Replacing residues in a nanobody against a Paracoccus DUF5329 protein

Target, a DUF5329 domain-containing protein from Paracoccus: MSAMKPAALALLVALAHPAQAEAPPPVVAQEIEALLDSIESSGCRFNRNGTWYAAEKVRPHLQTKLDYIAKRGKLTSTEQFIDLAASKSSVSGKPYLIQCGSDPEQASRAWLLQKLKALRS

Starting nanobody, numbered sequentially along the chain: QVQLVESGGGLVQAGDSLRLSCAASGRTSDVFLMGWFRQAPGKERERVASINRITGKTDYADSVKGRFTISRDNAKRTLYLQMNTLKPEDTAVYYCAAKTLNGRLYWGQGTQVTVSS

Predicted starting complex, target first:
């Protein structure tokens, strides 16, 4: 607790860490969080590799992908996140699907882009 | 899931200023649009001002443009309406509103603003 490295800590923070190196831009982070929470509260089900999951299970799965992508400093837009994490399986190539209530199923990518458009309106 | 509590209403004279506050709590991360509405006696509720939480884009009813300013403090999760040059026609119950990405709309309980001539 002696703040044994206050100068070193301050120096590390000041020198090592433009937002682009470790975190997405703040507006992108806000957009992604809004999208993930809209998924969790949607009441929809999501298909990944042929299996349907409840929205509440999908939210933490996408959070794990977000954390991984952001840690590598590659995330510069919300659309990039949607494409990298929420559009299709990187292993099987199968698109992720969403189905809400009695509506027809659709690509999760399309659904998320519609929410992103609304968020920016 | 979202709770909105307005404050700052009261009785003022024409020409005075008043600032309304709306404290938001609960799960607000998917709220994208916040705003103020008002309802005068015998009239329908009307939109006064809105602000997009992400872009900061604002919109105002013609009757309040240049006199009212909507703003938001992200850290405090508080929406404000600064009302300048108040007129008797501004007398109404003022409501805070928040809209989520799934289309759900939340309302506060309202705060009375009365402008005497």
């Amino acid at each position: 607790m002696s703040a044994m490295k206050p100068a070193a800590l301050a120096l590390l923070v000041a020198l090592a860490h433009p937002a682009q190196a470790e975190a997405p831009p703040p507006v992108v982070a806000q957009e992604i969080e809004a999208l993930l929470d809209s998924i969790e509260s949607s009441g929809c089900r999501f298909n990944r590799n042929g299996t349907w999951y409840a929205a509440e299970k999908v939210r933490p799965h996408l959070q794990t992908k977000l954390d991984y992508i952001a840690k590598r400093g590659k995330l510069t837009s919300t659309e990039q996140f949607i494409d990298l994490a929420a559009s299709k399986s990187s292993v099987s190539g199968k698109p992720y699907l969403i189905q809400c209530g009695s509506d027809p199923e659709q690509a999760s990518r399309a659904w998320l882009l519609q929410k992103l458009k609304a968020l920016r309106s | 899931q979202v709770q909105l509590v307005e404050s700052g209403g009261g009785l003022v004279q024409a020409g005075d200023s008043l600032r309304l506050s709306c404290a938001a709590s609960g799960r607000t991360s998917d709220v994208f649009l916040m705003g103020w509405f008002r309802q005068a006696p015998g009239k329908e509720r009307e939109r006064v001002a809105s602000i997009n939480r992400i872009t900061g884009k604002t919109d105002y009813a013609d009757s309040v443009k240049g006199r009212f300013t909507i703003s938001r403090d992200n850290a405090k999760r508080t929406l404000y309406l600064q009302m300048n040059t108040l007129k008797p026609e501004d007398t109404a119950v003022y409501y805070c509103a928040a809209k989520t990405l799934n289309g759900r709309l939340y309302w506060g309980q309202g705060t009375q603003v009365t402008v005497s001539s």

All structures and binding outcomes here were predicted by computer, not measured.

The first design made the replacements F32Y and K57R, and was flagged as probably tighter than the starting nanobody. In CDR1, Tyr32 lay against the target's Ala118 and Leu119, as phenylalanine had. In CDR2, Lys57 had lacked a steady partner, whereas Arg57 hydrogen-bonded to the target backbone at Arg120 and Ser121. Arginine's broad guanidinium group suits backbone carbonyls and may explain the gain, though neither replacement was tested alone. This design became the template.

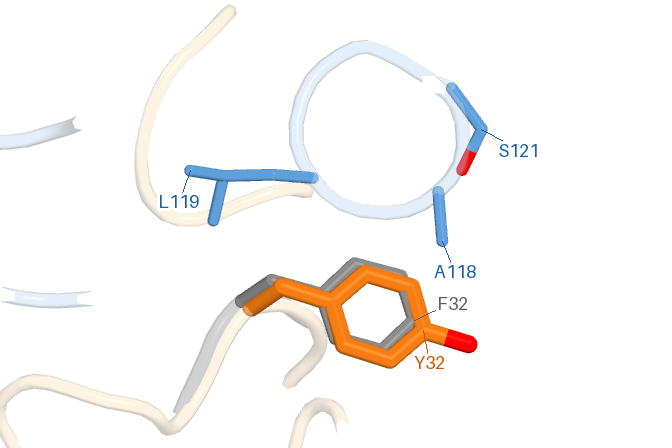
F32Y beside target Ala118, Leu119 and Ser121, with the old side chain gray, the new one orange and target residues blue. Only one of the repeated predictions is pictured each time, with dashes for its possible hydrogen bonds; a bond that most other predictions lack is treated as absent in the text.

With N52Y and I54V installed in CDR2, the nanobody was predicted to be a far inferior binder. Asn52 had hydrogen-bonded to the target backbone at Leu119 and Ser121, while Ile54 touched the target's Leu119. The variant could not be placed reliably, so a ring crowding that backbone is only one possible cause.

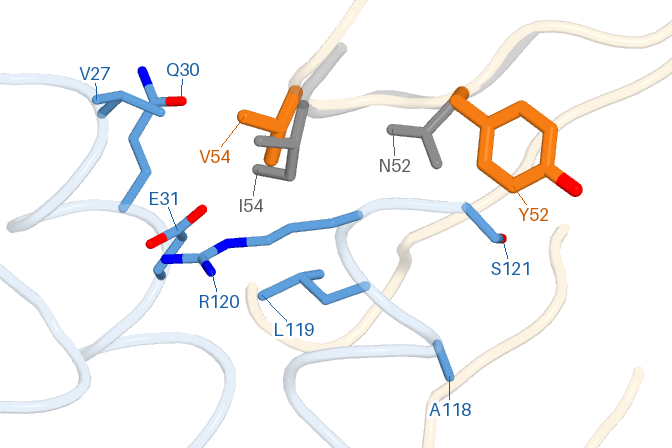
N52Y and I54V overlaid on the template's pose, near target Gln30, Leu119 and Ser121.

When S29K, D30F and N52K were introduced, predicted binding was greatly weakened. In the template, Ser29 and Asp30 of CDR1 had hydrogen-bonded to the target's Asp37 and Ser41, respectively. Larger side chains at both positions and at 52 may have disrupted close polar fits, but no dependable arrangement emerged to show this.

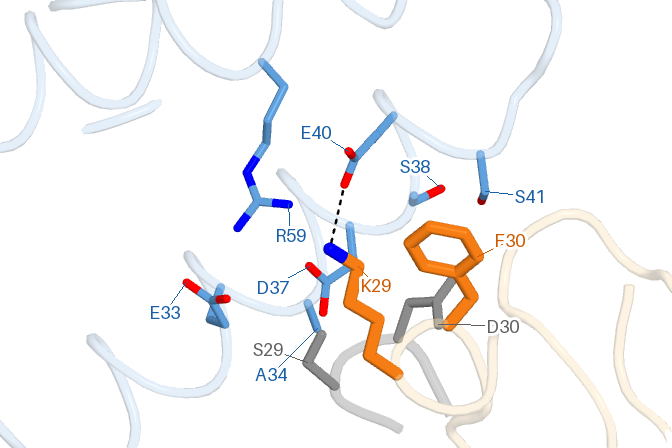
D30F and S29K near target Glu33, Asp37 and Ser41.

It seemed from the prediction that S29V left affinity much lower. Ser29 had touched the target's Glu33 and hydrogen-bonded to Asp37; valine touched both without the bond. Its branched, nonpolar side chain probably sat poorly against these acidic helix residues, with nothing to make up for the lost hydroxyl.

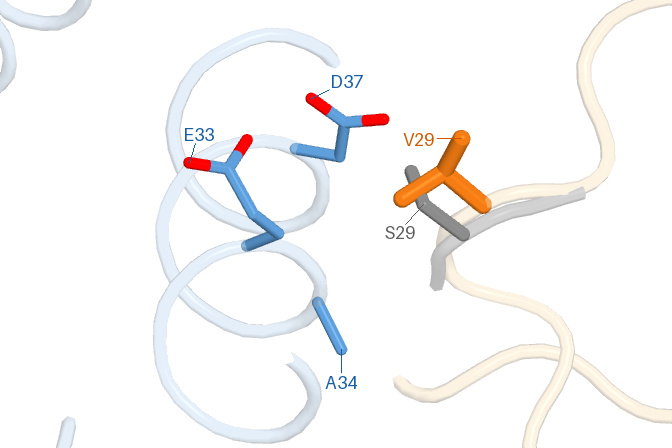
S29V beside target Glu33, Ala34 and Asp37.

The Y32Q and N52Q variant's predicted affinity sank far below the template's, and its position on the target was uncertain. It gave up the ring that had covered the target's Ala118 and Leu119, and lengthened the amide that had bonded to the neighboring backbone. Hydrogen bonds depend on geometry, so even one extra carbon could have mattered.

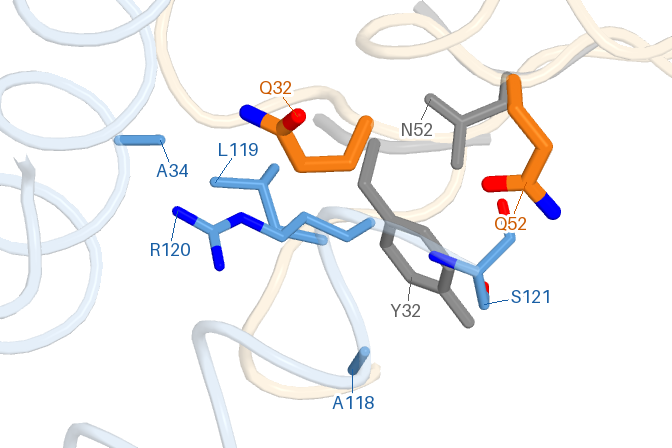
N52Q and Y32Q overlaid on the template's pose, near target Ala118, Leu119 and Ser121.

The Y32I, N52Y and R53D variant was modelled as engaging the target much less strongly than the template did. Arg53 in CDR2 had only grazed the target's Ala34, so losing the Tyr32 ring or the Asn52 bonds seemed a likelier cause, though no trustworthy complex was obtained.

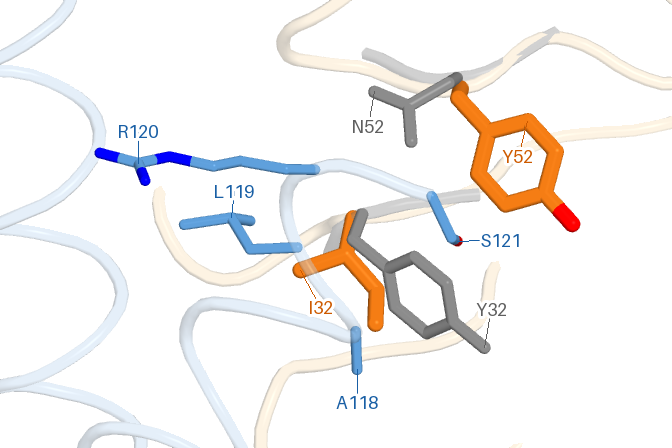
N52Y and Y32I overlaid on the template's pose, near target Ala118, Leu119 and Ser121.

A design carrying S29R, D30F and N52K was flagged as probably far looser than the template. Arg29 formed salt bridges with the target's Glu33 and Asp37, but also approached its like-charged Arg59. Phe30 could not keep aspartate's bond to target Ser41, Lys52 lost the backbone bond to Leu119, and Tyr32 slipped off Ala118. These costs apparently outweighed the new charge pairing.

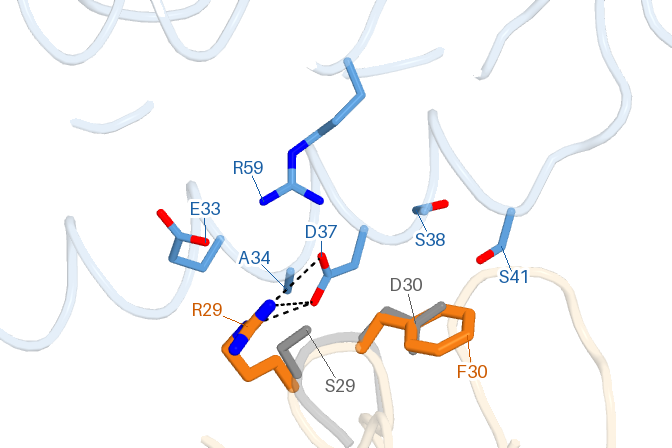
D30F and S29R among target Glu33, Asp37, Ser41 and Arg59.

With I54M installed, the nanobody was expected to be a superior binder. Isoleucine had touched only Leu119 of the target, while methionine also reached Gln30 and Glu31. Its long, flexible chain seemed well suited to spanning the space between those helices. Elsewhere, binder Arg27 and Thr55 gained bonds to the target backbone at Asp37 and Ser121, respectively. This design became the template.

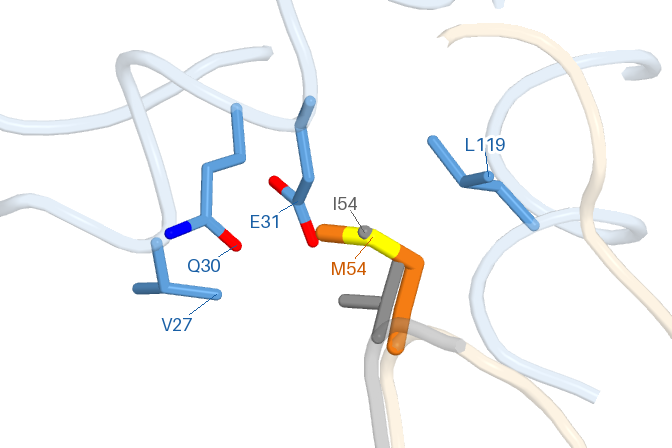
I54M beside target Gln30, Glu31 and Leu119.

When R27Y, Y32A and N52L were introduced, modelled binding was severely weakened, with no clear placement on the target. The replacements removed Arg27's salt bridges from CDR1 to target Asp37 and Glu40, the ring at 32 and the polar amide at 52. Leucine resembles asparagine in size, but its side chain cannot hydrogen-bond. The separate costs remained unknown.

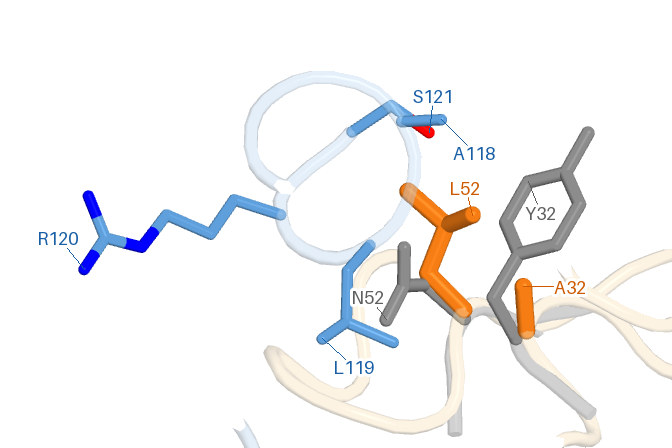
N52L and Y32A overlaid on the template's pose, near target Ala118, Leu119 and Ser121.

N102S, in CDR3, appeared to leave predicted affinity lower. Asn102 had hydrogen-bonded to the target's Ser41 and the backbone of Ser38, whereas serine merely touched Ser41. The shorter side chain probably could not reach the same partners, and a new contact between binder Asp30 and target Ala34 did not compensate.

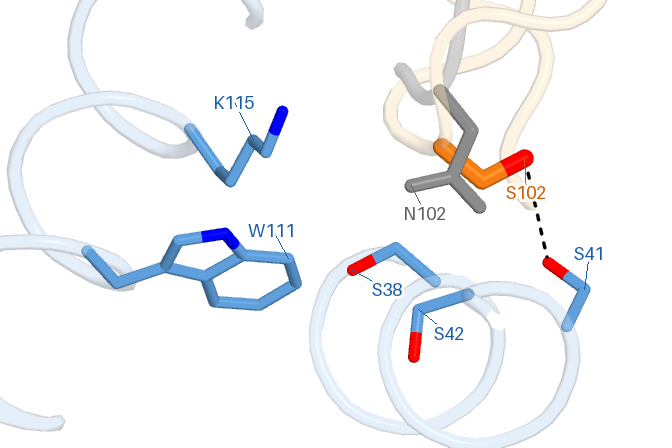
N102S near target Ser38, Ser41 and Ser42.

The R27Y, S29E and D30E variant's predicted affinity stayed about level with the template's. Tyr27 had no lasting contact in place of arginine's salt bridges. However, Glu29 rested on the target's Glu33 and Ala34 and bonded to Asp37 through its own backbone, while Glu30 bonded to Ser41. Either these contacts offset the loss or the salt bridges had contributed little. The template was retained.

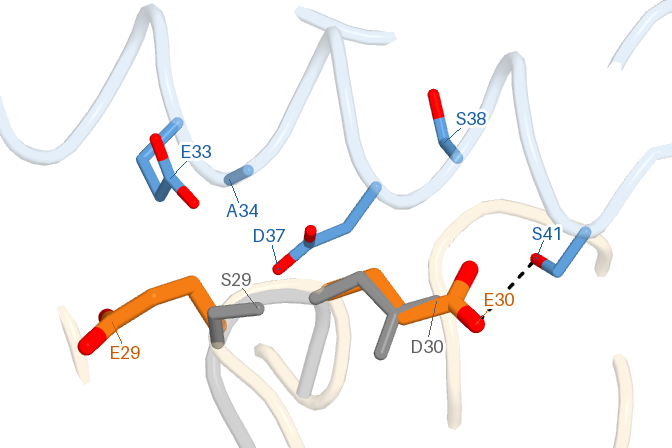
D30E and S29E beside target Glu33, Asp37 and Ser41.

The R27K, S29N and L101R variant engaged the target far less strongly in the prediction, and its binding mode was unresolved. Leu101 in CDR3 had nestled among the target's Ala34, Ser38, Lys115 and Leu119. Putting a positive charge in that largely nonpolar spot, beside a lysine, was plausibly costly, although the CDR1 replacements may have contributed.

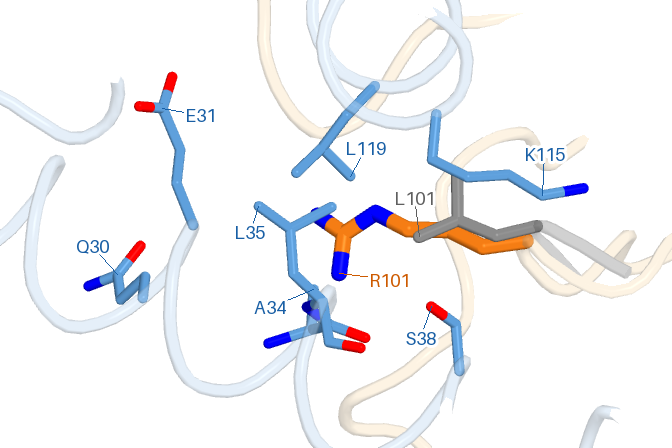
L101R overlaid on the template's pose, among target Ala34, Ser38, Lys115 and Leu119.

The combination of S29A, D30S and G103D was flagged as probably tighter than the template. Ala29 touched the target's Asp37 without serine's hydrogen bond, but Ser30 now bonded to Asp37 through both side chain and backbone. Trading an acid for a small hydrogen-bond donor may also have eased repulsion there. Binder Asn102 gained contacts with target Ser38 and Ser41, Arg27 lost some with Asp37, and position 103 in CDR3 still had no steady partner. No replacement could be credited alone, and all three passed into the new template.

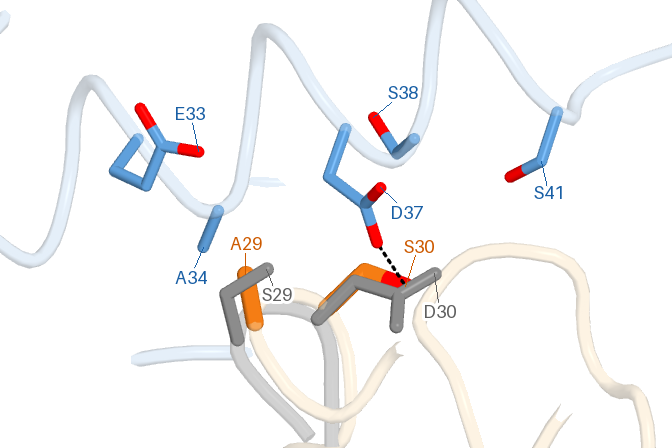
D30S and S29A beside target Glu33, Asp37 and Ser38.

With S30N and M54R installed, the nanobody was predicted to be an inferior binder. Asn30 bonded to the target's Ser41 instead of Asp37. Arg54 gained a salt bridge with target Glu31, but left Gln30 and Leu119 and came near the positive Arg120. Lost packing, repulsion or the exchanged bonds could each have been responsible.

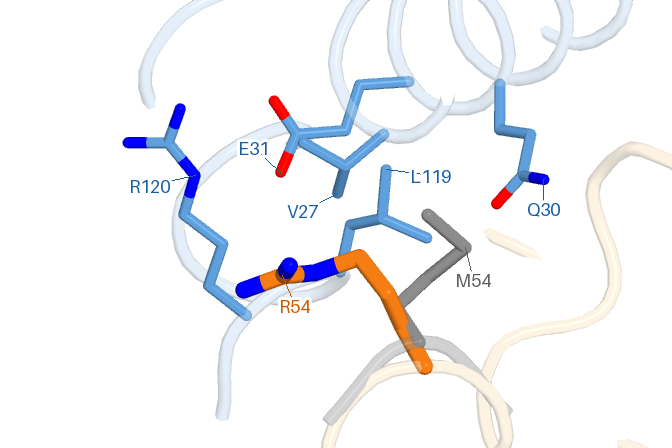
M54R among target Val27, Glu31, Leu119 and Arg120.

When K99R was introduced into CDR3, predicted binding was essentially unchanged. Neither side chain made sustained contact with the target, so exchanging one positive residue for another presumably altered little. The template kept Lys99.

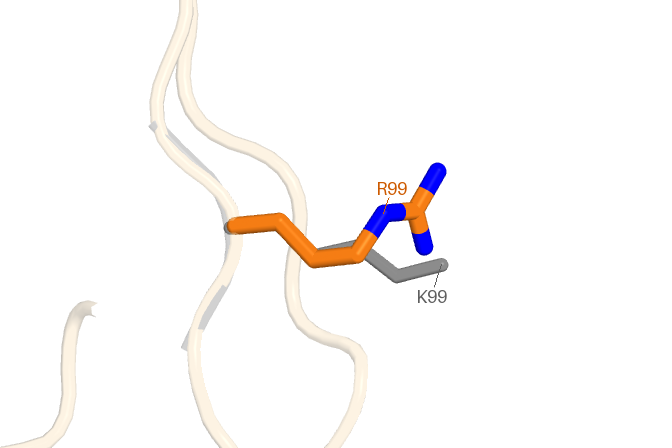
K99R, with no target residue close enough to be drawn.

Y32F, L101F and N102R together seemed to leave computed affinity much lower, and no convincing complex formed. Phe32 had been accommodated in the starting nanobody, which pointed toward CDR3. There, bulkier residues may have overfilled leucine's niche or broken Asn102's bonds to the target's Ser38 and Ser41.

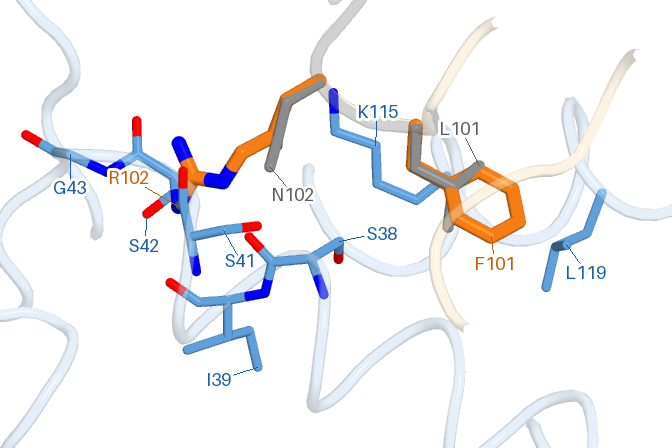
L101F and N102R overlaid on the template's pose, near target Ser38, Ser41, Lys115 and Leu119.

The N52R and L101P variant's predicted affinity fell far below the template's. Arg52 still bonded to the target's Ser121 but no longer to the Leu119 backbone. Pro101 kept leucine's contacts with target Lys115 and Leu119 but lost Ala34 and Ser38. Binder Met54 and Thr55 also parted from target Leu119 and Arg120, respectively, suggesting that the disturbance spread along CDR2.

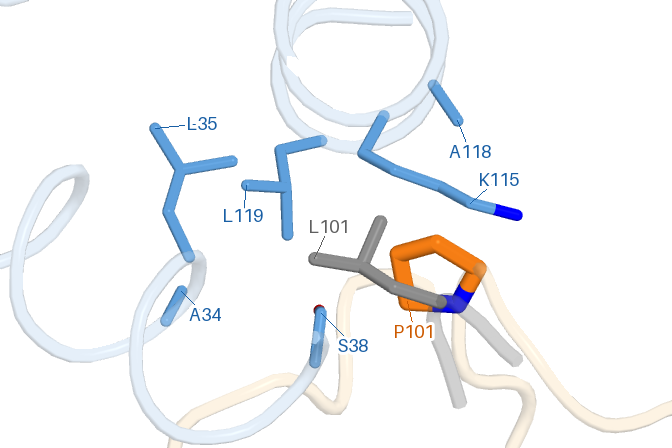
L101P among target Ala34, Ser38, Lys115 and Leu119.

The best design overall carried S29A, D30S, F32Y, I54M, K57R and G103D. It had a confidently modelled interface and was predicted to bind far better than the starting nanobody.

Final sequence: QVQLVESGGGLVQAGDSLRLSCAASGRTASVYLMGWFRQAPGKERERVASINRMTGRTDYADSVKGRFTISRDNAKRTLYLQMNTLKPEDTAVYYCAAKTLNDRLYWGQGTQVTVSS

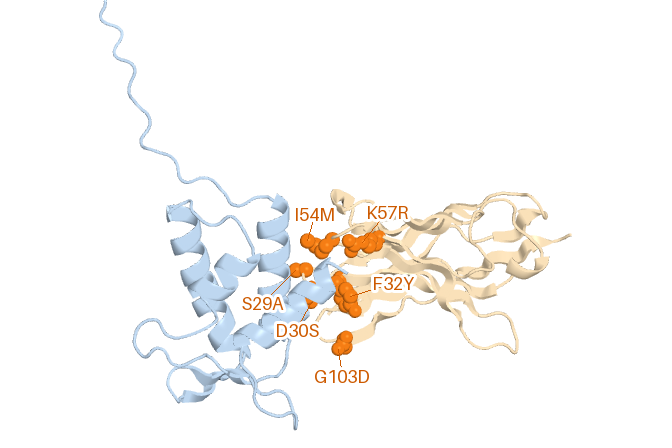
The final complex, with the target pale blue, the nanobody pale orange and side chains that differ from the start as orange spheres.

The predictions favored nonpolar packing around the target's Leu119: an aromatic ring at binder position 32, a flexible methionine at 54 that also reached target Gln30 and Glu31, and leucine at 101. They also favored hydrogen bonds to the target's terminal backbone, from Leu119 to Ser121, supplied by binder Asn52, Thr55 and Arg57. Every design that replaced Asn52 or Leu101 fared far worse, although always with other replacements present.

Along the target helix bearing Asp37, the preferred arrangement was a small alanine at binder position 29 paired with a donor serine at 30, plus Asn102 bonding to target Ser38 and Ser41. Binder Arg27 supplied salt bridges to target Asp37 and Glu40 but did not appear indispensable, and positions 99 and 103 made no steady contact. The predictions argued against valine at 29, shortening Asn102 to serine, and designs that gained a salt bridge while sacrificing packing or placing a positive charge near the target's Arg59 or Arg120.